Student: The target is a WAP domain-containing protein from Caenorhabditis: MFAEDYCPGGWNVMRKGDDTPQTCDAMGGIKCQKPYSCVHSRCGMDFCCAHTYKIEQWKRQQEIEADIKEAEMEDDEL

The starting antibody Fv, with heavy (HC) and light (LC) chains each numbered sequentially, is: VH: QVQLQESGAEVMKPGASVKISCKATGYNFLMDDMEWMKQRPGGGLEYIGEIDPLDGKIYYNEKFKGKATFTADTSSNTAYMQLSSLTSEDSAVYYCARENYNGSYWGQGTTLTVSS VL: DIELTQSPATLSVTPGDSVSLSCRASQSVYNWLHWYQQKSHEPPRLLIKYATTLASGIPSRFSGSGSGTDFTLSINSVETEDFGMYFCGQVYYNPNTFGGGTKLEIK

A model of the two together, with the target as the first chain:
Amino acid sequence: MFAEDYCPGGWNVMRKGDDTPQTCDAMGGIKCQKPYSCVHSRCGMDFCCAHTYKIEQWKRQQEIEADIKEAEMEDDEL
Amino acid sequence: QVQLQESGAEVMKPGASVKISCKATGYNFLMDDMEWMKQRPGGGLEYIGEIDPLDGKIYYNEKFKGKATFTADTSSNTAYMQLSSLTSEDSAVYYCARENYNGSYWGQGTTLTVSS
Amino acid sequence: DIELTQSPATLSVTPGDSVSLSCRASQSVYNWLHWYQQKSHEPPRLLIKYATTLASGIPSRFSGSGSGTDFTLSINSVETEDFGMYFCGQVYYNPNTFGGGTKLEIK
Repeated sequence: MFAEDYCPGGWNVMRKGDDTPQTCDAMGGIKCQKPYSCVHSRCGMDFCCAHTYKIEQWKRQQEIEADIKEAEMEDDEL
Repeated sequence: QVQLQESGAEVMKPGASVKISCKATGYNFLMDDMEWMKQRPGGGLEYIGEIDPLDGKIYYNEKFKGKATFTADTSSNTAYMQLSSLTSEDSAVYYCARENYNGSYWGQGTTLTVSS
Repeated sequence: DIELTQSPATLSVTPGDSVSLSCRASQSVYNWLHWYQQKSHEPPRLLIKYATTLASGIPSRFSGSGSGTDFTLSINSVETEDFGMYFCGQVYYNPNTFGGGTKLEIK
């Protein structure tokens, strides 16, 4: 088992549906889903990591923007 | 209310440089990457690269290394792309864009024409 | 770079027809493929994210399917505002790449 700390302190690893950590490959060009970034860990593997605050702010902003798009779509008919 | 406003169309001579701006409003500029795309007439879209305005990390598509330079000004919420050593192959519409879970937001496009 | 091959290059249809647009990747991009619509003199607009998820504010007549290398955008009962260009784009590998597009035009 690799080190339990997949990401820098204060950051969270993205987890897949089976609760395993999401890997990436910065050198091989394999990316992460936003808002995560590909981070090289101390154990030599790359993981998709993001700071908790960034995740929460990003999610809140996505909800706001979804509501705005719904309203704008309805207004297009006028 | 998310808007990306690009600078206006440019007509340039070969060999010159141009700097295209992209001002972001309606979201926290620091929390998403800014991407840049090129679209030539009749051609498909090409991804130039992206900048993370929070820490300044940049990825350049290898095809555009040495051609494009990204910067971001967090005090004005504006991203910039400079294109150097212009040739006719650089004539295109350039977009800044921000893609996220709910959708993508693209600037209106900056048309660059490079002619002698 | 990942090549995305879209077919057909042009679809000529009458409003009310249902259509399917194809995008094939040169190697698996899993479900990390998006579909965009672009009308004349406008930037692209995201329709489908991650192969199958309808983007916010997009009408339900649009749907996406597929994974790996073969992807389909379907439009059930085309409306007049749907005519324009459609692109697929993959975001699994750097650099991101786009297909050459399918033009949806009125017959």

Tutor: All the structures and binding changes here are computational predictions, not observations.

Student: The first trial is LC Tyr92Gly, in CDR-L3. The tyrosine rests against target Ile30, and its backbone hydrogen-bonds to that of target Lys31. Would you call the result a stronger or weaker binder?

Tutor: Weaker, by prediction, so the starting design remains the current lead. The variant has no reliable pose. Glycine probably uncovers the hydrophobic isoleucine and loosens the backbone that pairs with the target's loop.

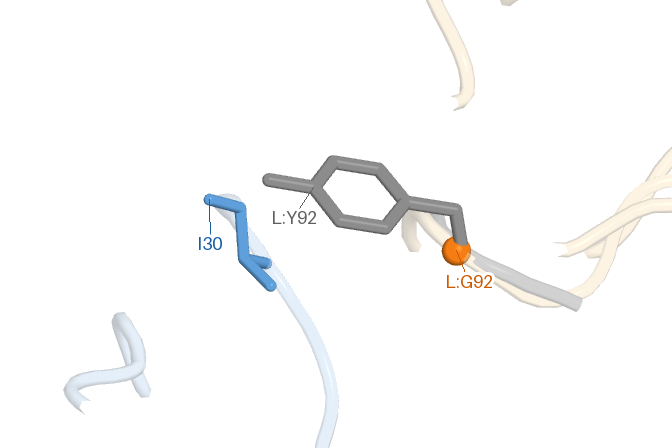
LC Tyr92Gly beside target Ile30, with the old side chain gray, the new one orange and the target blue. Dashes in these pictures mark polar contacts in a single prediction; the discussion ignores those that don't recur across predictions.

Student: Next is HC Asp55Ser/Tyr101Trp with LC Tyr30Arg. Only Tyr101, in CDR-H3, has steady contacts, lying against target Trp58 and Gln62 and hydrogen-bonding to the latter through its backbone. Characterise the outcome.

Tutor: Improved predicted binding, and all three replacements enter the current lead. Trp101 meets the same helix residues without that hydrogen bond, Ser55 grazes target Trp11, and Arg30 makes no lasting contact. The pose shifts: HC Leu54 gains target His51, while HC Arg98 loses its salt bridge to target Glu65. The broader ring may suit the helix, but no replacement can be credited alone.

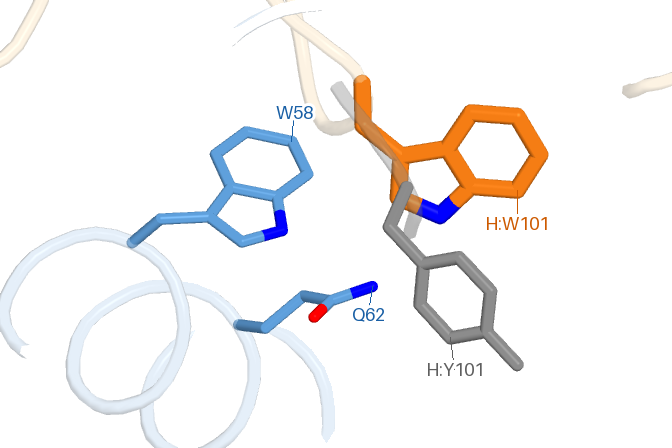
HC Tyr101Trp with target Trp58 and Gln62.

Student: Take HC Leu30Asn with LC Trp32Phe/Tyr50His. Leu30 brushes target Lys54, Trp32 covers target Lys31, Cys32 and Gln33, and Tyr50 grazes that glutamine. Would dropping this variant mean missing a better binder?

Tutor: No, drop it; predicted binding declines. Phe32 reaches only target Gln33, His50 still grazes it, Asn30 has no steady partner, and HC Leu54 loses target Lys54. Reduced packing could be responsible, though the three effects can't be separated.

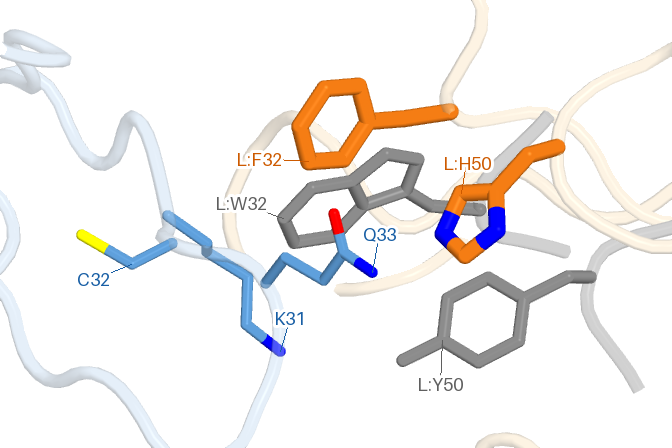
LC Trp32Phe/Tyr50His with target Lys31, Cys32 and Gln33.

Student: Now HC Asp52Leu/Asn102Arg with LC Trp32Thr. Asp52 forms a salt bridge with target Lys54, Asn102 lies against target Glu65, and Trp32 covers the target's Lys31 loop. Would this bind weaker or stronger than the current lead?

Tutor: Probably neither; it is modelled as roughly equal and isn't kept. In a shifted pose, Leu52 skims target Trp11 and the Ser37 to Val39 strand, Arg102 hydrogen-bonds to target Gln57, and Thr32 loses contact. HC Asp32 now pairs with target Lys54, which may offset the losses. So LC Trp32 seems dispensable in this combination.

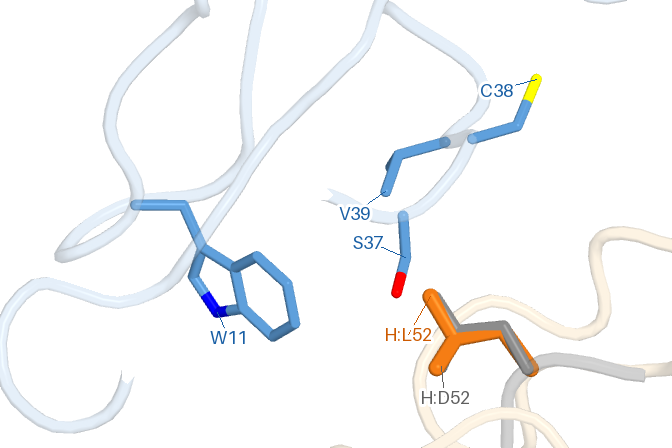
HC Asp52Leu with target Trp11, Ser37, Cys38 and Val39, the old binder laid onto the new pose.

Student: In CDR-H2, HC Leu54 sits against target His51 and Lys54. If Leu54Arg were made, would binding be stronger or weaker?

Tutor: Weaker, the prediction says, so leucine stays. Arginine only brushes target Lys54, and the pose moves. HC Arg98 regains target Glu65, but HC Asp33 and Asp52 lose their salt bridges to target Lys34 and Lys54. A positive charge likely fits poorly beside a lysine.

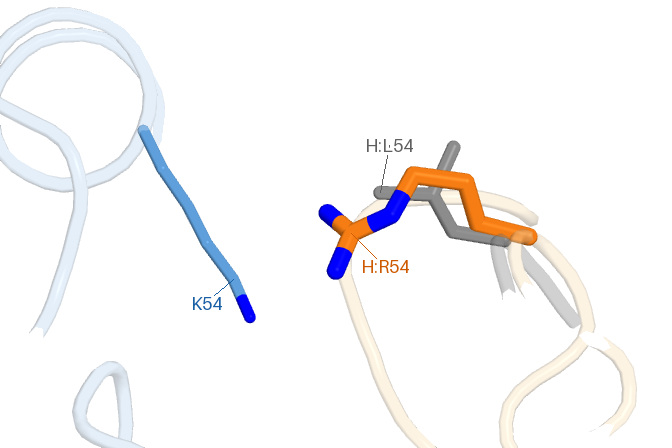
HC Leu54Arg near target Lys54, the old binder laid onto the new pose.

Student: Consider HC Asn102Asp with LC Val91Ile/Tyr93Asp. Asn102 contacts target Glu65, Val91 grazes target Lys31, and Tyr93 rests on target Ile30. How would you describe the outcome?

Tutor: Severely impaired predicted binding, with no trustworthy pose, so none is retained. Asp93 would offer the isoleucine a charge in place of a ring, and Asp102 could repel the glutamate. Either is plausible, but neither is isolated.

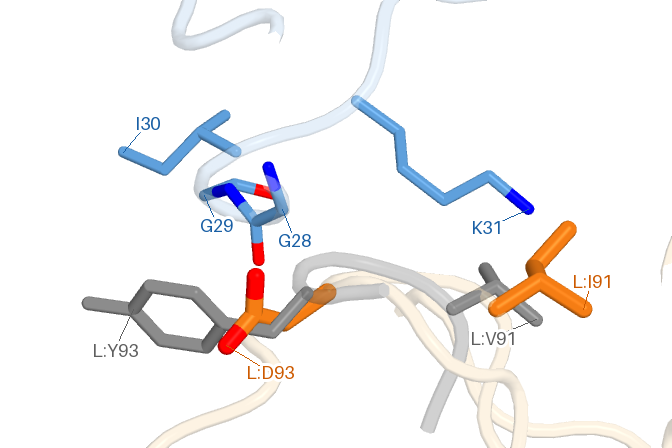
LC Val91Ile/Tyr93Asp near target Gly28, Gly29, Ile30 and Lys31.

Student: Then HC Glu35Asp/Asn102Lys with LC Ser56Trp. Glu35 makes a salt bridge with target Lys34, Asn102 touches target Glu65, and Ser56 has no steady partner. Would I miss a better binder by skipping this?

Tutor: No, it is expected to bind about the same, and the current lead stands. The shorter Asp35 hardly reaches the lysine, Lys102 finds no lasting contact, and Trp56 settles against target Ile68 and Lys69. The new packing may balance what is lost.

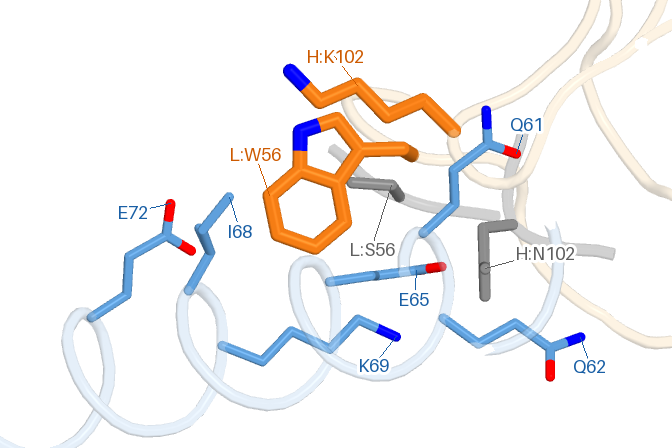
LC Ser56Trp and HC Asn102Lys near target Gln61, Gln62, Glu65, Ile68, Lys69 and Glu72.

Student: What about HC Met34Ile with LC Asn31Asp/Thr53Ser? None of these CDR residues steadily touches the target. Weaker or stronger than the current lead?

Tutor: Stronger, most likely, and the predicted gain carries all three forward. The new residues make no steady contact either, but HC Asn28 gains a hydrogen bond to target Gln57, and HC Met31 now packs against target Trp58. CDR-H1 may be settling differently, though the cause can't be assigned to one replacement.

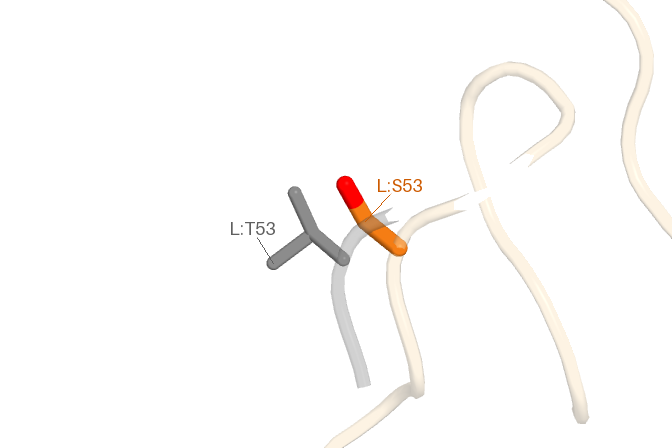
LC Thr53Ser, with no target residue close enough to be drawn.

Student: HC Met31 lies along target Gln57, Trp58 and Gln61, with a backbone hydrogen bond to Trp58. Would you call Met31Tyr a stronger or weaker binder?

Tutor: Weaker in the model, so methionine remains. Tyrosine contacts target Tyr53 and Gln57 instead. HC Asn28 loses its hydrogen bonds to both, and HC Leu30 loses target Tyr53. A flexible chain seems to follow this helix better than a rigid ring that displaces its neighbours.

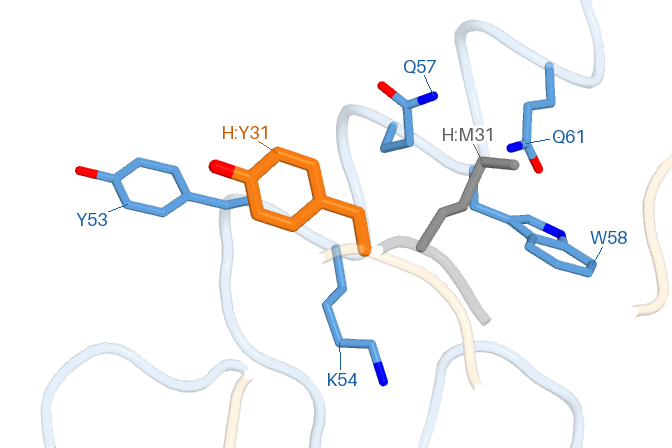
HC Met31Tyr with target Tyr53, Lys54, Gln57, Trp58 and Gln61.

Student: Next, LC Tyr93Glu alone, replacing the ring that rests on target Ile30. Characterise the binding.

Tutor: Greatly impaired, by prediction, with no dependable pose; tyrosine is kept. Both acids tried here accompany a large decline, and this trial isolates the position. The isoleucine apparently needs a hydrophobic surface, which a carboxylate can't supply.

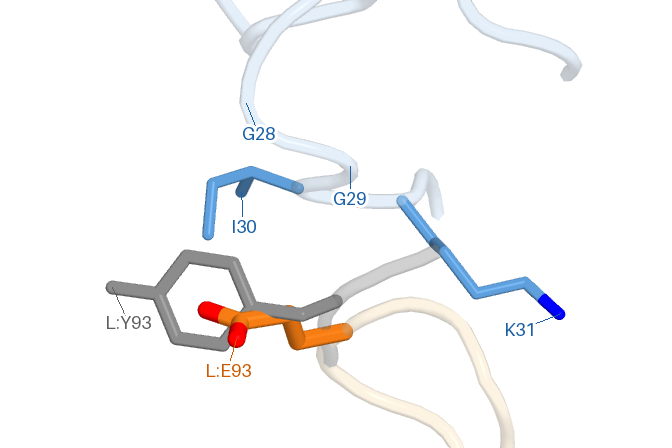
LC Tyr93Glu near target Gly28, Gly29, Ile30 and Lys31.

Student: HC Asn28, in CDR-H1, hydrogen-bonds to target Tyr53 and Gln57. If I dropped Asn28Lys from the panel, would I miss a better binder?

Tutor: Yes, keep it; it is predicted to bind better and becomes the current lead. Yet lysine gives up both hydrogen bonds and only skims those residues. The contacts don't explain the gain.

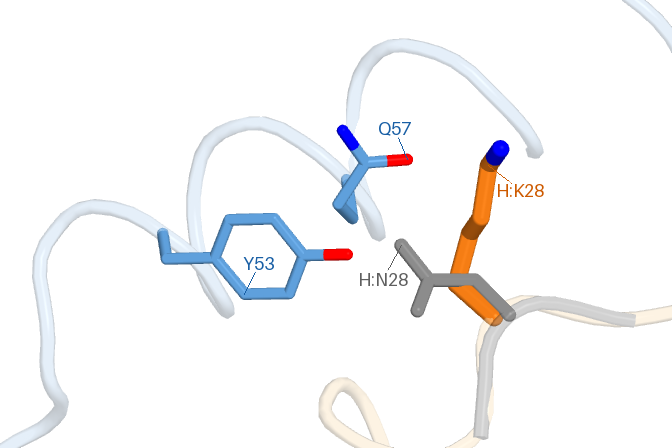
HC Asn28Lys with target Tyr53 and Gln57.

Student: Now HC Asp33Tyr/Asp52Glu/Ser55Glu. Asp33 forms salt bridges with target Lys34 and Lys54, Asp52 also pairs with Lys54, and Ser55 sits against target Trp11. Would this bind weaker or stronger?

Tutor: Much weaker in the prediction, so it is set aside. Tyr33 touches target Lys34 but forms no salt bridges, Glu52 still pairs with target Lys54, and Glu55 grazes that lysine and target Trp11. The pose shifts, taking HC Met31 off target Trp58 and bringing HC Asp32 near the like-charged target Glu65. Losing an acid that serves both lysines is a likely contributor.

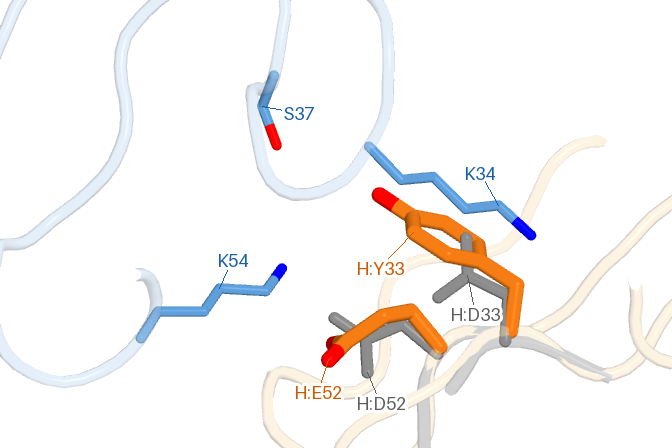
HC Asp33Tyr/Asp52Glu with target Lys34, Ser37 and Lys54, the old binder laid onto the new pose.

Student: HC Glu50, in CDR-H2, makes salt bridges with target Lys31 and Lys34. Would Glu50Trp give a stronger or weaker binder?

Tutor: Far weaker, as computed, with no credible pose, so glutamate stays. Tryptophan presumably takes away the lysines' countercharge and crowds the space they occupy.

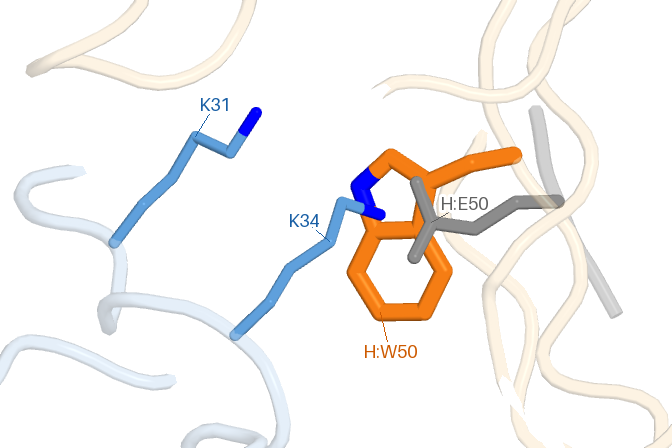
HC Glu50Trp near target Lys31 and Lys34.

Student: LC Asn94, in CDR-L3, contacts target Gly29 and Lys31, pairing backbones with the glycine and hydrogen-bonding to the lysine. What is the outcome of Asn94Gln?

Tutor: Impaired predicted binding, and asparagine is retained. Glutamine preserves the packing and backbone pairing but loses the hydrogen bond to target Lys31, which also loses its salt bridge with HC Glu50. The shorter amide probably holds the lysine where the acid can reach it.

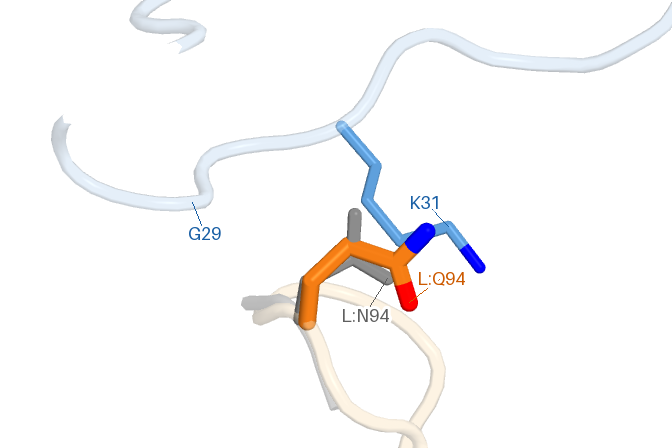
LC Asn94Gln with target Gly29 and Lys31.

Student: Take HC Asp33Tyr/Asp52Leu with LC Tyr50His. Asp33 pairs with target Lys34 and Lys54, Asp52 with Lys54, and Tyr50 lies against target Gln33. Would leaving this out cost me a better binder?

Tutor: No, leave it out; predicted binding falls sharply, and no pose is reliable. Leu52 was tolerated in an earlier combination, whereas both variants carrying Tyr33 fare much worse. That casts suspicion on Asp33Tyr without isolating it, and removing both acids together may compound the loss.

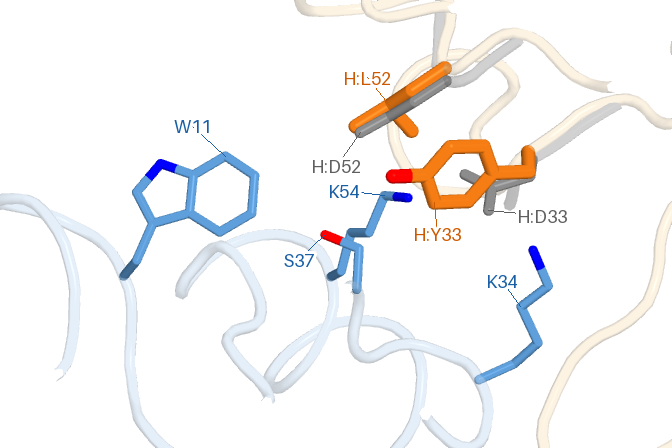
HC Asp33Tyr/Asp52Leu near target Trp11, Lys34, Ser37 and Lys54, the variant laid onto the earlier design's pose.

Student: Which design is best overall?

Tutor: The one carrying HC Asn28Lys/Met34Ile/Asp55Ser/Tyr101Trp and LC Tyr30Arg/Asn31Asp/Thr53Ser. It is predicted to bind far better than the start, with a confidently modelled interface: VH: QVQLQESGAEVMKPGASVKISCKATGYKFLMDDIEWMKQRPGGGLEYIGEIDPLSGKIYYNEKFKGKATFTADTSSNTAYMQLSSLTSEDSAVYYCARENWNGSYWGQGTTLTVSS VL: DIELTQSPATLSVTPGDSVSLSCRASQSVRDWLHWYQQKSHEPPRLLIKYATSLASGIPSRFSGSGSGTDFTLSINSVETEDFGMYFCGQVYYNPNTFGGGTKLEIK

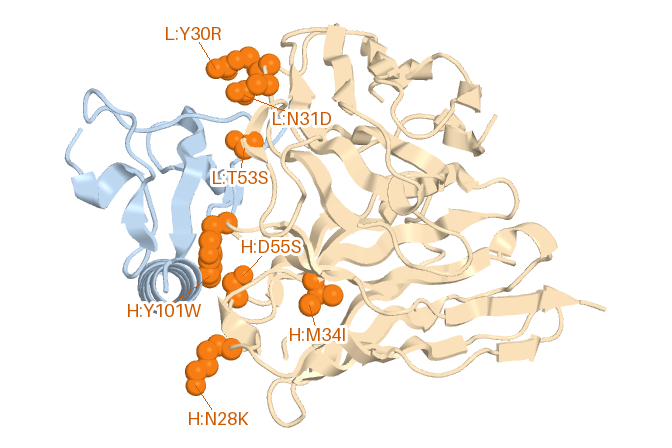
The whole final complex, target pale blue and binder pale orange, with side chains that differ from the start as orange spheres.

Student: So what does this target want from a binder?

Tutor: The predictions favor acids facing its lysines: HC Glu50 for target Lys31 and Lys34, HC Asp33 for target Lys34 and Lys54, and, less strictly, HC Asp52 for Lys54. At the target's loop, they favor aromatic LC Tyr92 and Tyr93 against Ile30, and the short amide of LC Asn94 beside Lys31.

Along the target's helix, they favor flexible HC Met31 against Trp58 and nonpolar HC Leu54 against His51 and Lys54. HC Trp101 spans target Trp58 to Glu65, though its benefit is never isolated. HC Lys28 is preferred for reasons the contacts don't reveal.

They disfavor glycine or acids facing target Ile30, arginine at HC 54, tyrosine at HC 31, a longer amide at LC 94, and bulky rings in place of the acids that hold the target's lysines.